A nanobody against catechol 2,3-dioxygenase

The target was catechol 2,3-dioxygenase from Geodermatophilus, and the sequence used may represent one domain of it. The binding site lay on beta strands and nearby loops that carry several aromatic side chains. Every structure and binding outcome described here was predicted by computation, and none was measured.

Target sequence: MDVAVVSVPVSDQEAAVRFWTGTAGLQVLADAEFAPGVRWVQVGVLGAATSLSLVTWFERMPPGSLQGVVFEVDDVDAAYARLSAAGLRFEGPLTTEAWGRQAVFRDPDGNGFVLSGRAPR

Starting nanobody sequence: QVQLVESGGGLVQPGGRLRLSCAASGFTSRIYFMQWYRQSPGTERELVAAIPFIEDRTDYGDSVKGRFTISRDNAKTTVYLEMNSLKPEDTATYYCSAFSDGKTYWGRGTQVTVSS

Predicted structure:
Amino acid sequence: MDVAVVSVPVSDQEAAVRFWTGTAGLQVLADAEFAPGVRWVQVGVLGAATSLSLVTWFERMPPGSLQGVVFEVDDVDAAYARLSAAGLRFEGPLTTEAWGRQAVFRDPDGNGFVLSGRAPR
Amino acid sequence: QVQLVESGGGLVQPGGRLRLSCAASGFTSRIYFMQWYRQSPGTERELVAAIPFIEDRTDYGDSVKGRFTISRDNAKTTVYLEMNSLKPEDTATYYCSAFSDGKTYWGRGTQVTVSS
């Protein structure tokens, strides 16, 4: 059993796509009409096992209500610098934990994500 | 190779029922959702029903709500369309589609004819 899709509740799918592709550097993996007036949009890393679905239709998941999704990277210091230069605002500098280094960022609706990786060397 | 194979079409009287099946095979990428469309001669292809891998969302075209039910068999990569209370205006070629790897794949279709 694998986690294939994580639903990210957003208020505006177009704005969310711009954030995830332009600022965060992910790719659109799916963008199609699922049903009349219902847009199916997923972003992620090509070939990765898990992707993000940018959803507007779960009443119990208001926009911005998702927290704690972790992006693991090989070189977190390089990723932090690259994403900061692309305009992504982190909630502070990288901090060091027992499992590595991390920083928190948010999408336009306030959903919370963690950039994480092992310390250099 | 990717294949979508519809079956279960046929001739049925008004008020009758049919069950269509669409078996998907040969996909190497994840199928995100599957749909049923229908088309009568001289008309545009019409969305009938849609089902994703997640179970909490199924959608239907207005003309079939309450009469048709889409479902999926997790073990067989197969979707079904249960068609009840069939009407002459449901007469069409019914097509299965699957969205995978950024594109839509289509089956050949199965004919449904509702006639007295």
């Amino acid at each position: 059993m694998d986690v294939a899709v994580v639903s990210v509740p957003v208020s505006d799918q177009e704005a969310a796509v711009r954030f995830w592709t332009g600022t965060a550097g992910l790719q659109v993996l799916a963008d199609a009409e699922f049903a009349p007036g219902v847009r199916w949009v997923q972003v992620g890393v090509l070939g990765a096992a898990t992707s993000l679905s940018l959803v507007t239709w779960f009443e119990r998941m208001p926009p911005g209500s998702l927290q704690g999704v972790v992006f693991e990277v090989d070189d977190v210091d390089a990723a932090y610098a690259r994403l900061s230069a692309a305009g992504l605002r982190f909630e502070g500098p990288l901090t060091t934990e027992a499992w590595g280094r991390q920083a928190v960022f948010r999408d336009p609706d306030g959903n919370g994500f963690v950039l994480s990786g092992r310390a250099p060397r | 190779q990717v294949q979508l194979v519809e079956s279960g079409g046929g001739l049925v009287q008004p008020g009758g029922r049919l069950r269509l099946s669409c078996a998907a095979s040969g996909f190497t990428s994840r199928i995100y959702f599957m749909q049923w469309y229908r088309q009568s001669p001289g008309t545009e292809r019409e969305l009938v029903a849609a089902i994703p891998f997640i179970e909490d969302r199924t959608d239907y075209g207005d003309s079939v709500k309450g009469r048709f039910t889409i479902s999926r068999d997790n073990a067989k990569t197969t979707v079904y369309l249960e068609m009840n209370s069939l009407k002459p205006e449901d007469t069409a070629t019914y097509y299965c589609s699957a969205f995978s790897d950024g594109k839509t794949y289509w089956g050949r279709g199965t004919q449904v004819t509702v006639s007295s």

Residues are numbered sequentially along each chain, without an antibody numbering scheme. In the starting design, binder F33, A50, P52, R57 and D59 surrounded target F34, while binder Y32, F33, P52 and I54 met target W40. Binder Q35 formed hydrogen bonds to the backbone of target E33 and F34. Framework residue L47 lay against target A35 and P36, and F99 of CDR3 against target A30 and A32.

Trial 1 made the change P52M in CDR2, and computed binding went up sharply. Proline had touched target F34 and W40. Methionine kept these contacts and also reached target W57, while binder F99 gained a contact with target W40. A long, flexible, nonpolar side chain probably filled the space among the rings more completely. This variant became the best design so far, and each later trial started from, and was compared with, the best design at that point.

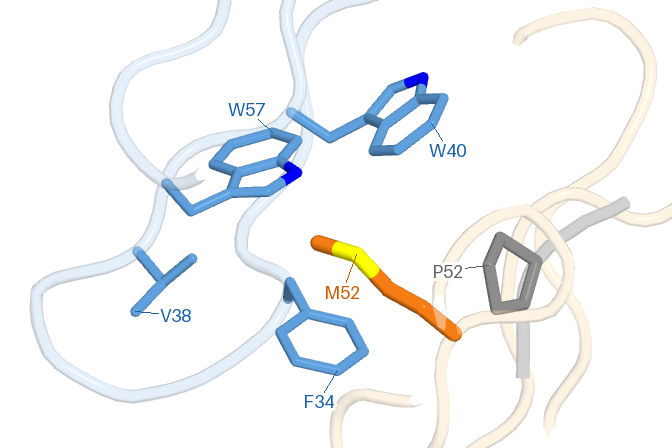
P52M is shown with target F34, V38, W40 and W57, with the old side chain in gray, the new one in orange and target residues in blue. Dashes in these pictures mark polar contacts in a single prediction; the text follows the consensus of the predictions, so the two can differ.

In trial 2, M52F ranked far lower, so methionine stayed. Phenylalanine met the same target residues, F34, W40 and W57, and the contacts alone did not explain the loss. A broad, rigid ring may fit poorly in a space to which methionine can adapt.

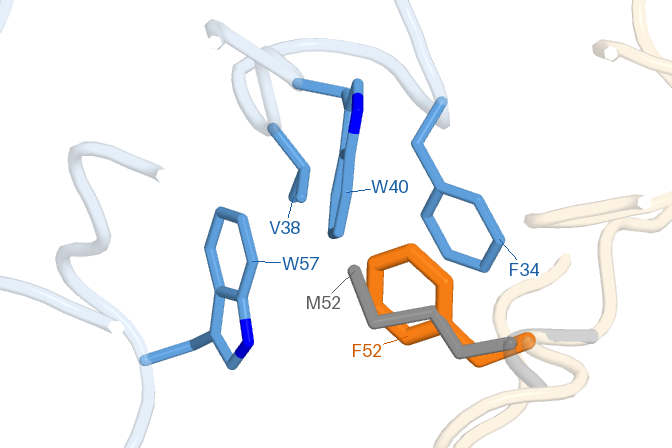
M52F is shown with target F34, V38, W40 and W57.

Trial 3 tested F33L in CDR1, which the calculation strongly disfavored. Phenylalanine had rested against target F34 and W40, whereas the leucine variant could not be placed reliably on the target. Leucine is also hydrophobic, so the size or flat face of the ring probably mattered. Binder F33 was retained.

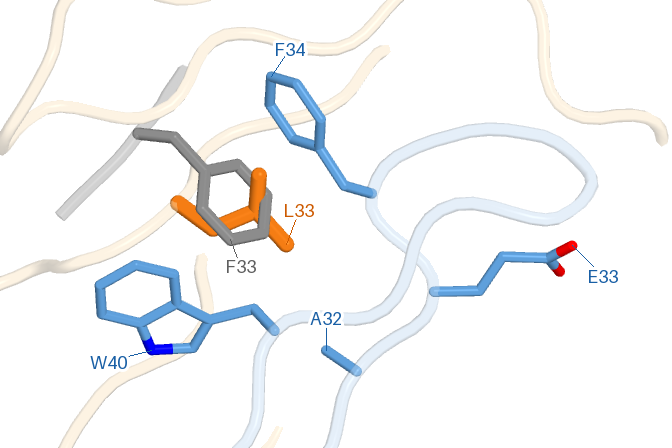
F33L is shown with target A32, E33, F34 and W40.

With A50F in trial 4, computed binding went down steeply, and the change was dropped. The methyl group of this CDR2 alanine had touched target F34. Phenylalanine gave no dependable model of the complex, plausibly because there was no room for another ring.

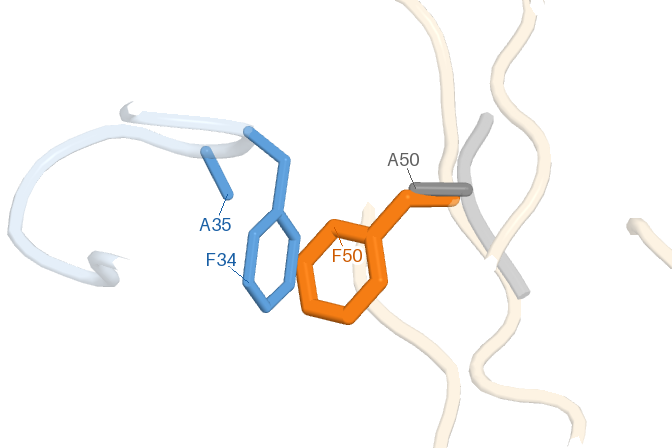
A50F is shown beside target F34 and A35.

Trial 5 combined R30L in CDR1 with D59L in CDR2 and came out behind in the prediction. Leucine at position 30 only grazed target A4, as arginine had. Leucine at position 59 kept the aspartate's contacts with target F34 and A35, but binder R57 lost its own with target F34 and V38. That loss may have contributed, although the effects of the two changes could not be separated. Neither was kept.

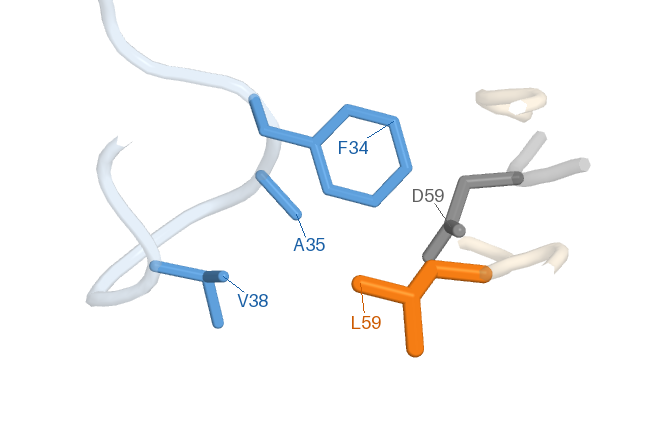
D59L is shown with target F34, A35 and V38.

In trial 6, D59F was predicted to be neutral and was not adopted. Aspartate had met target F34 and A35, while phenylalanine lay farther along, against A35 and P36. Binder R57 gained a hydrogen bond to the backbone of target W57 but left target V38, and binder L47 lost touch with target A35 and P36. The gains and losses may have cancelled.

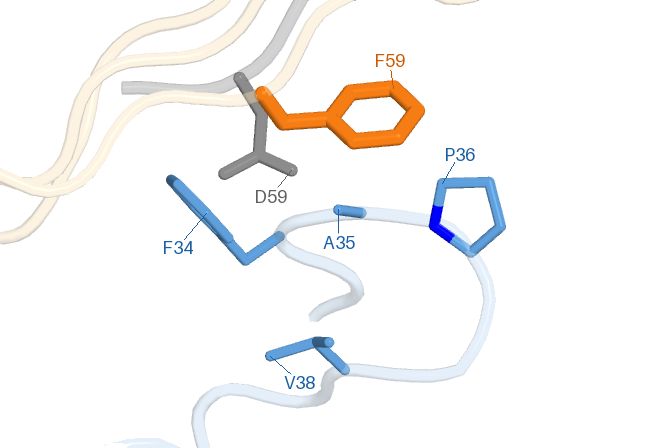
D59F is shown with target F34, A35, P36 and V38.

Trial 7, Y32F in CDR1, left computed binding about where it was. Either ring contacted target V5, W40 and Q42, suggesting that the tyrosine hydroxyl contributed little. The change was not carried forward.

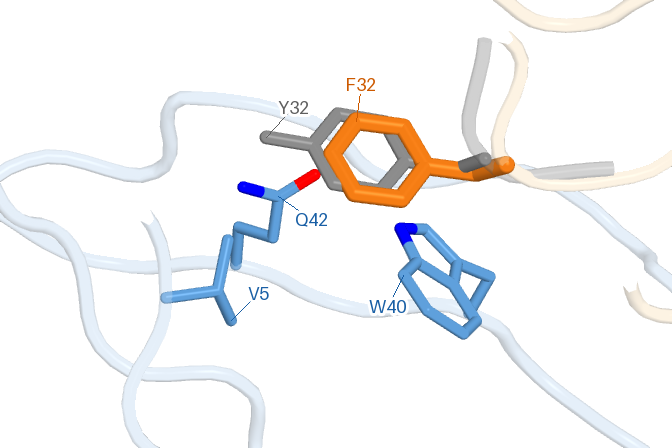
Y32F is shown with target V5, W40 and Q42.

Trial 8 introduced G102M in CDR3 and ranked level with the best design so far. Glycine had scarcely reached target L29 and A30, and methionine settled against both. Added contact at this edge of the site brought no evident benefit, so glycine remained.

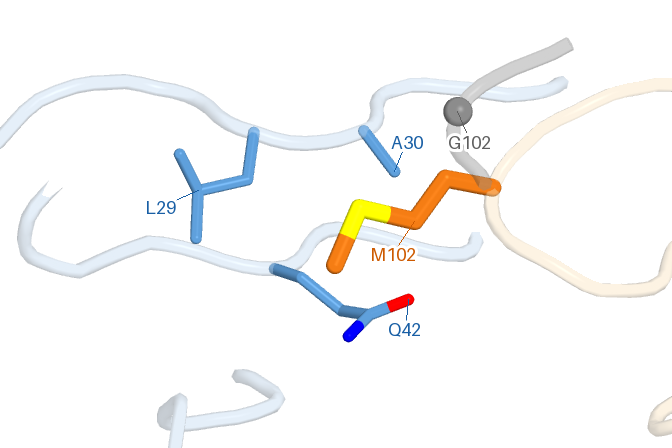
G102M is shown near target L29, A30 and Q42.

In trial 9, M52R was predicted to be strongly deleterious and was discarded. Arginine still reached target F34, W40 and W57, but binder I54 lost contact with target W40, and binder R57 with target F34 and V38. Although arginine can stack on aromatic rings, its bulky, charged end was probably costly to bury here and may have displaced its neighbors.

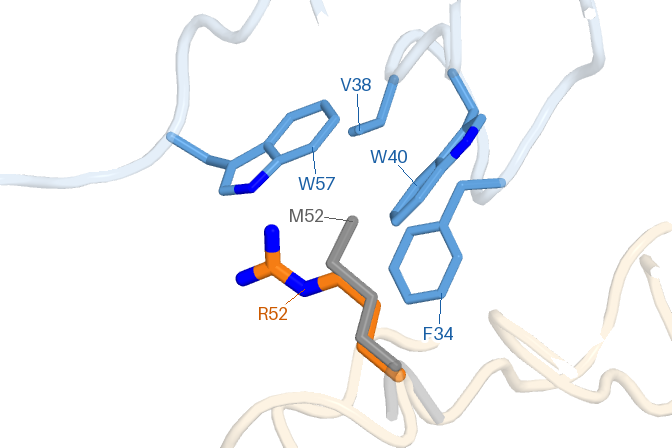
M52R is shown among target F34, V38, W40 and W57.

The calculation treated R57V, the CDR2 change in trial 10, as neutral. Valine kept the contacts with target F34 and W57 but not V38, and binder D59 lost contact with target F34. The positive charge at binder position 57 therefore seemed dispensable, though the best design so far stayed as it was.

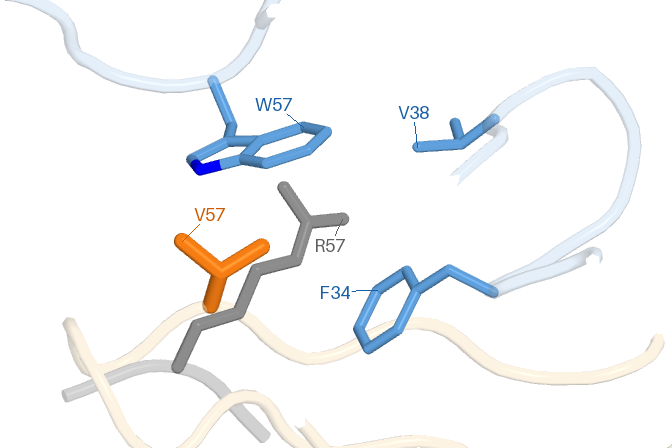
R57V is shown with target F34, V38 and W57.

Trial 11 made the change Y32N and came out ahead in the prediction. Tyrosine had touched target V5, W40 and Q42, whereas asparagine touched only W40, and binder L47 also lost contact with target P36. These losses did not explain the gain. Since tyrosine and phenylalanine had ranked alike, a smaller polar group may simply suit this spot better than a ring. Y32N joined P52M in the best design so far.

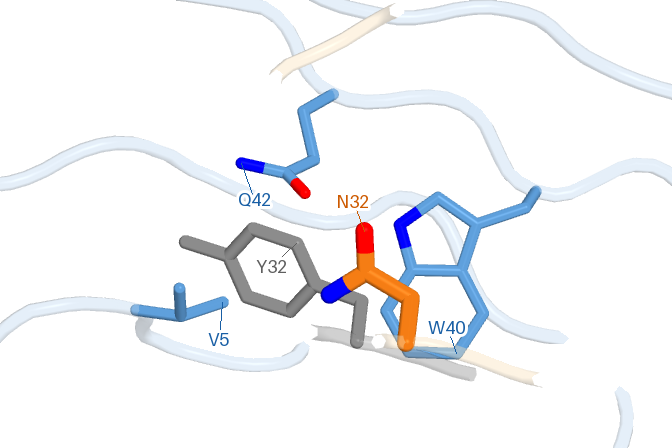
Y32N is shown with target V5, W40 and Q42.

In trial 12, A50L ranked far lower and was rejected. Where alanine had sat against target F34, leucine left the binding arrangement uncertain. Together with A50F, this suggested a space too tight for a large side chain, whether aromatic or aliphatic.

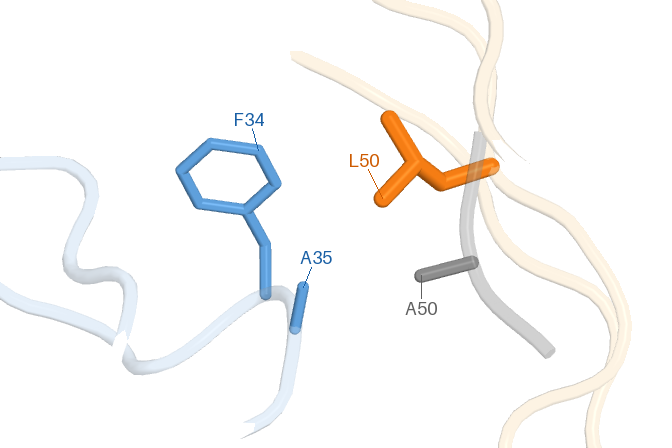
A50L is shown beside target F34 and A35.

Trial 13 tested M52V, and computed binding went down markedly. Methionine had spanned target F34, W40 and W57, but valine yielded no trustworthy complex from which to read contacts. Its short, branched side chain probably could not reach across the rings. Methionine was kept, having ranked well above proline, phenylalanine, arginine and valine.

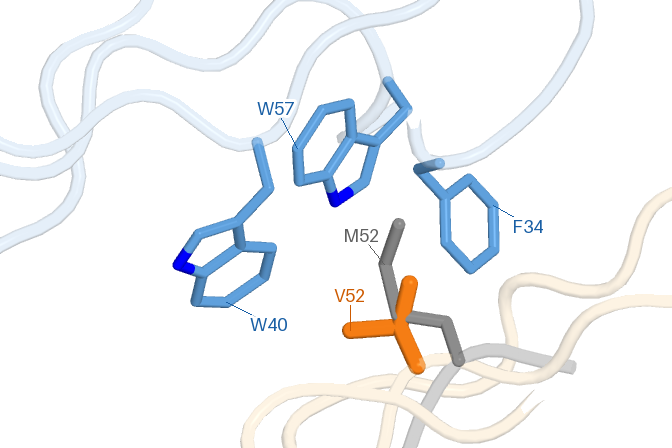
M52V is shown with target F34, W40 and W57.

Trial 14 paired R57F with D59F and was favored by the calculation. Binder F57 contacted target F34 and W57, as arginine had, while F59 kept the aspartate's contact with target A35 and added P36. Replacing two charged side chains with rings plausibly suited this nonpolar surface. D59F alone had been neutral, but that was before Y32N, and R57F was never tried alone, so the gain could be assigned only to the pair. Both changes entered the best design so far.

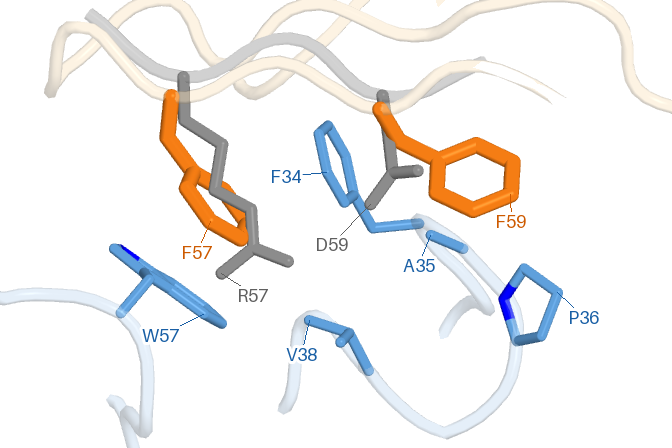
R57F and D59F are shown with target F34, A35, P36, V38 and W57.

In trial 15, K103R in CDR3 made no appreciable difference to computed binding and was not kept. Neither side chain made a lasting contact with the target, and the exchange preserved the positive charge.

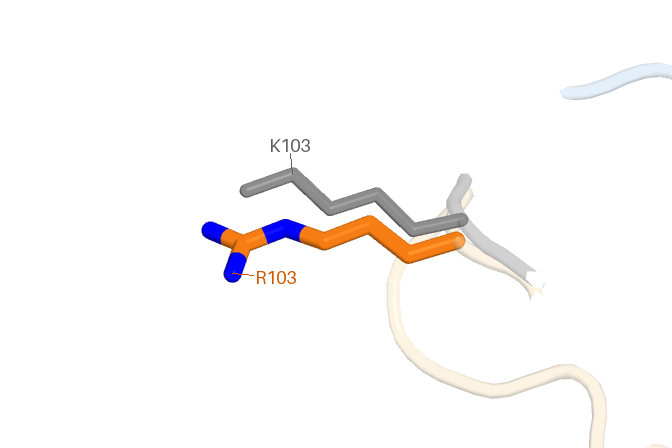
K103R is shown with no target residue close enough to be drawn.

Trial 16, I54V in CDR2, came out about even in the prediction. Isoleucine had touched target W40 and F58, and the shorter valine touched only W40. The contact with target F58 thus appeared to add little. Isoleucine stayed.

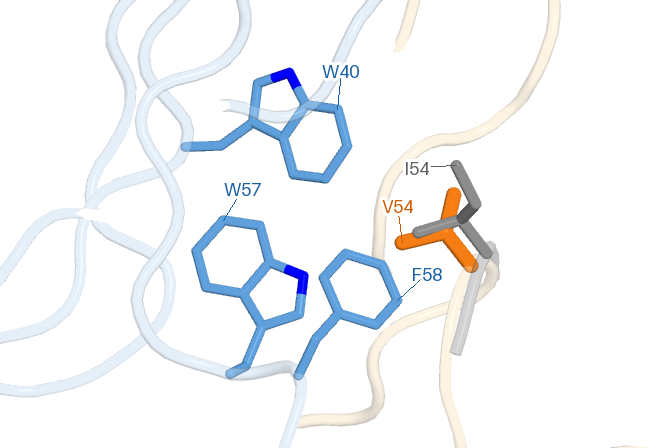
I54V is shown with target W40, W57 and F58.

In trial 17, S29T in CDR1 was predicted to be neutral and was set aside. Neither serine nor threonine engaged the target consistently, so the extra methyl group presumably had nothing to act on.

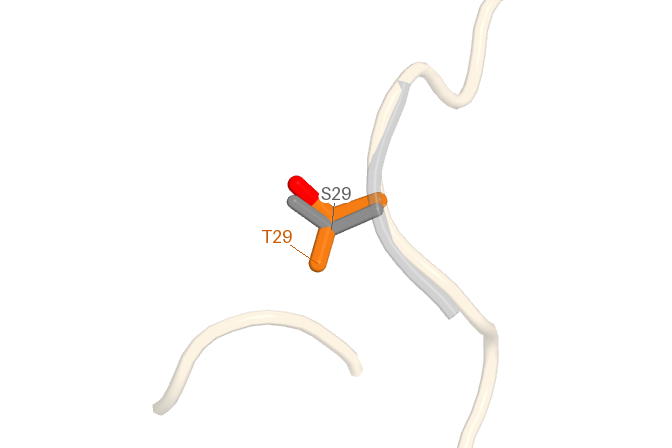
S29T is shown with no target residue near enough to appear.

Trial 18 introduced G102S, which ranked about the same as the best design so far. Glycine had only brushed target A30, while serine lay against it and formed a hydrogen bond to the backbone of target L29. Such a bond at the rim may do little more than replace one to water. Glycine was retained.

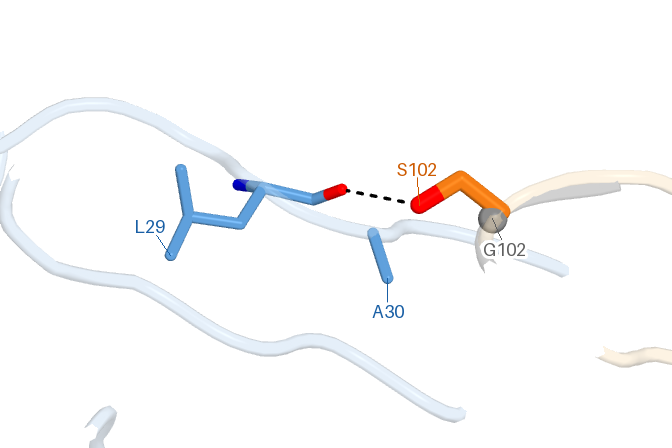
G102S is shown with target L29 and A30.

The best design overall came from trial 14 and carried Y32N, P52M, R57F and D59F. It ranked far higher than the starting nanobody, and its interface was predicted with moderate confidence.

Final nanobody sequence: QVQLVESGGGLVQPGGRLRLSCAASGFTSRINFMQWYRQSPGTERELVAAIMFIEDFTFYGDSVKGRFTISRDNAKTTVYLEMNSLKPEDTATYYCSAFSDGKTYWGRGTQVTVSS

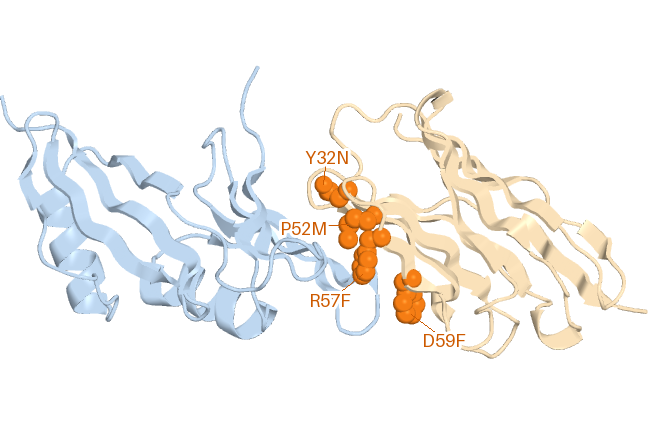
The whole final complex is shown with the target in pale blue, the binder in pale orange and the side chains changed by Y32N, P52M, R57F and D59F as orange spheres.

Against this target, the predictions favored a close, largely nonpolar fit around target F34, W40 and W57. The clearest preferences in the binder were for a flexible methionine at position 52, an aromatic ring at 33 and a small side chain at 50. Asparagine was favored over a ring at 32, and phenylalanines were favored as a pair at 57 and 59, where they covered target F34, W57, A35 and P36. Binder Q35 kept its hydrogen bonds to the target backbone, and binder L47, E55 and F99 also lined the final interface, but none of these was varied.

The predictions disfavored bulk at binder position 50, leucine at 33, and short, rigid or charged side chains at 52, as well as the combination of leucines at 30 and 59. Extra contacts from position 102 and conservative changes at 29, 54 and 103 made little difference. Computed binding appeared to depend more on how well side chains fitted the target's aromatic cluster than on how much of the target they touched.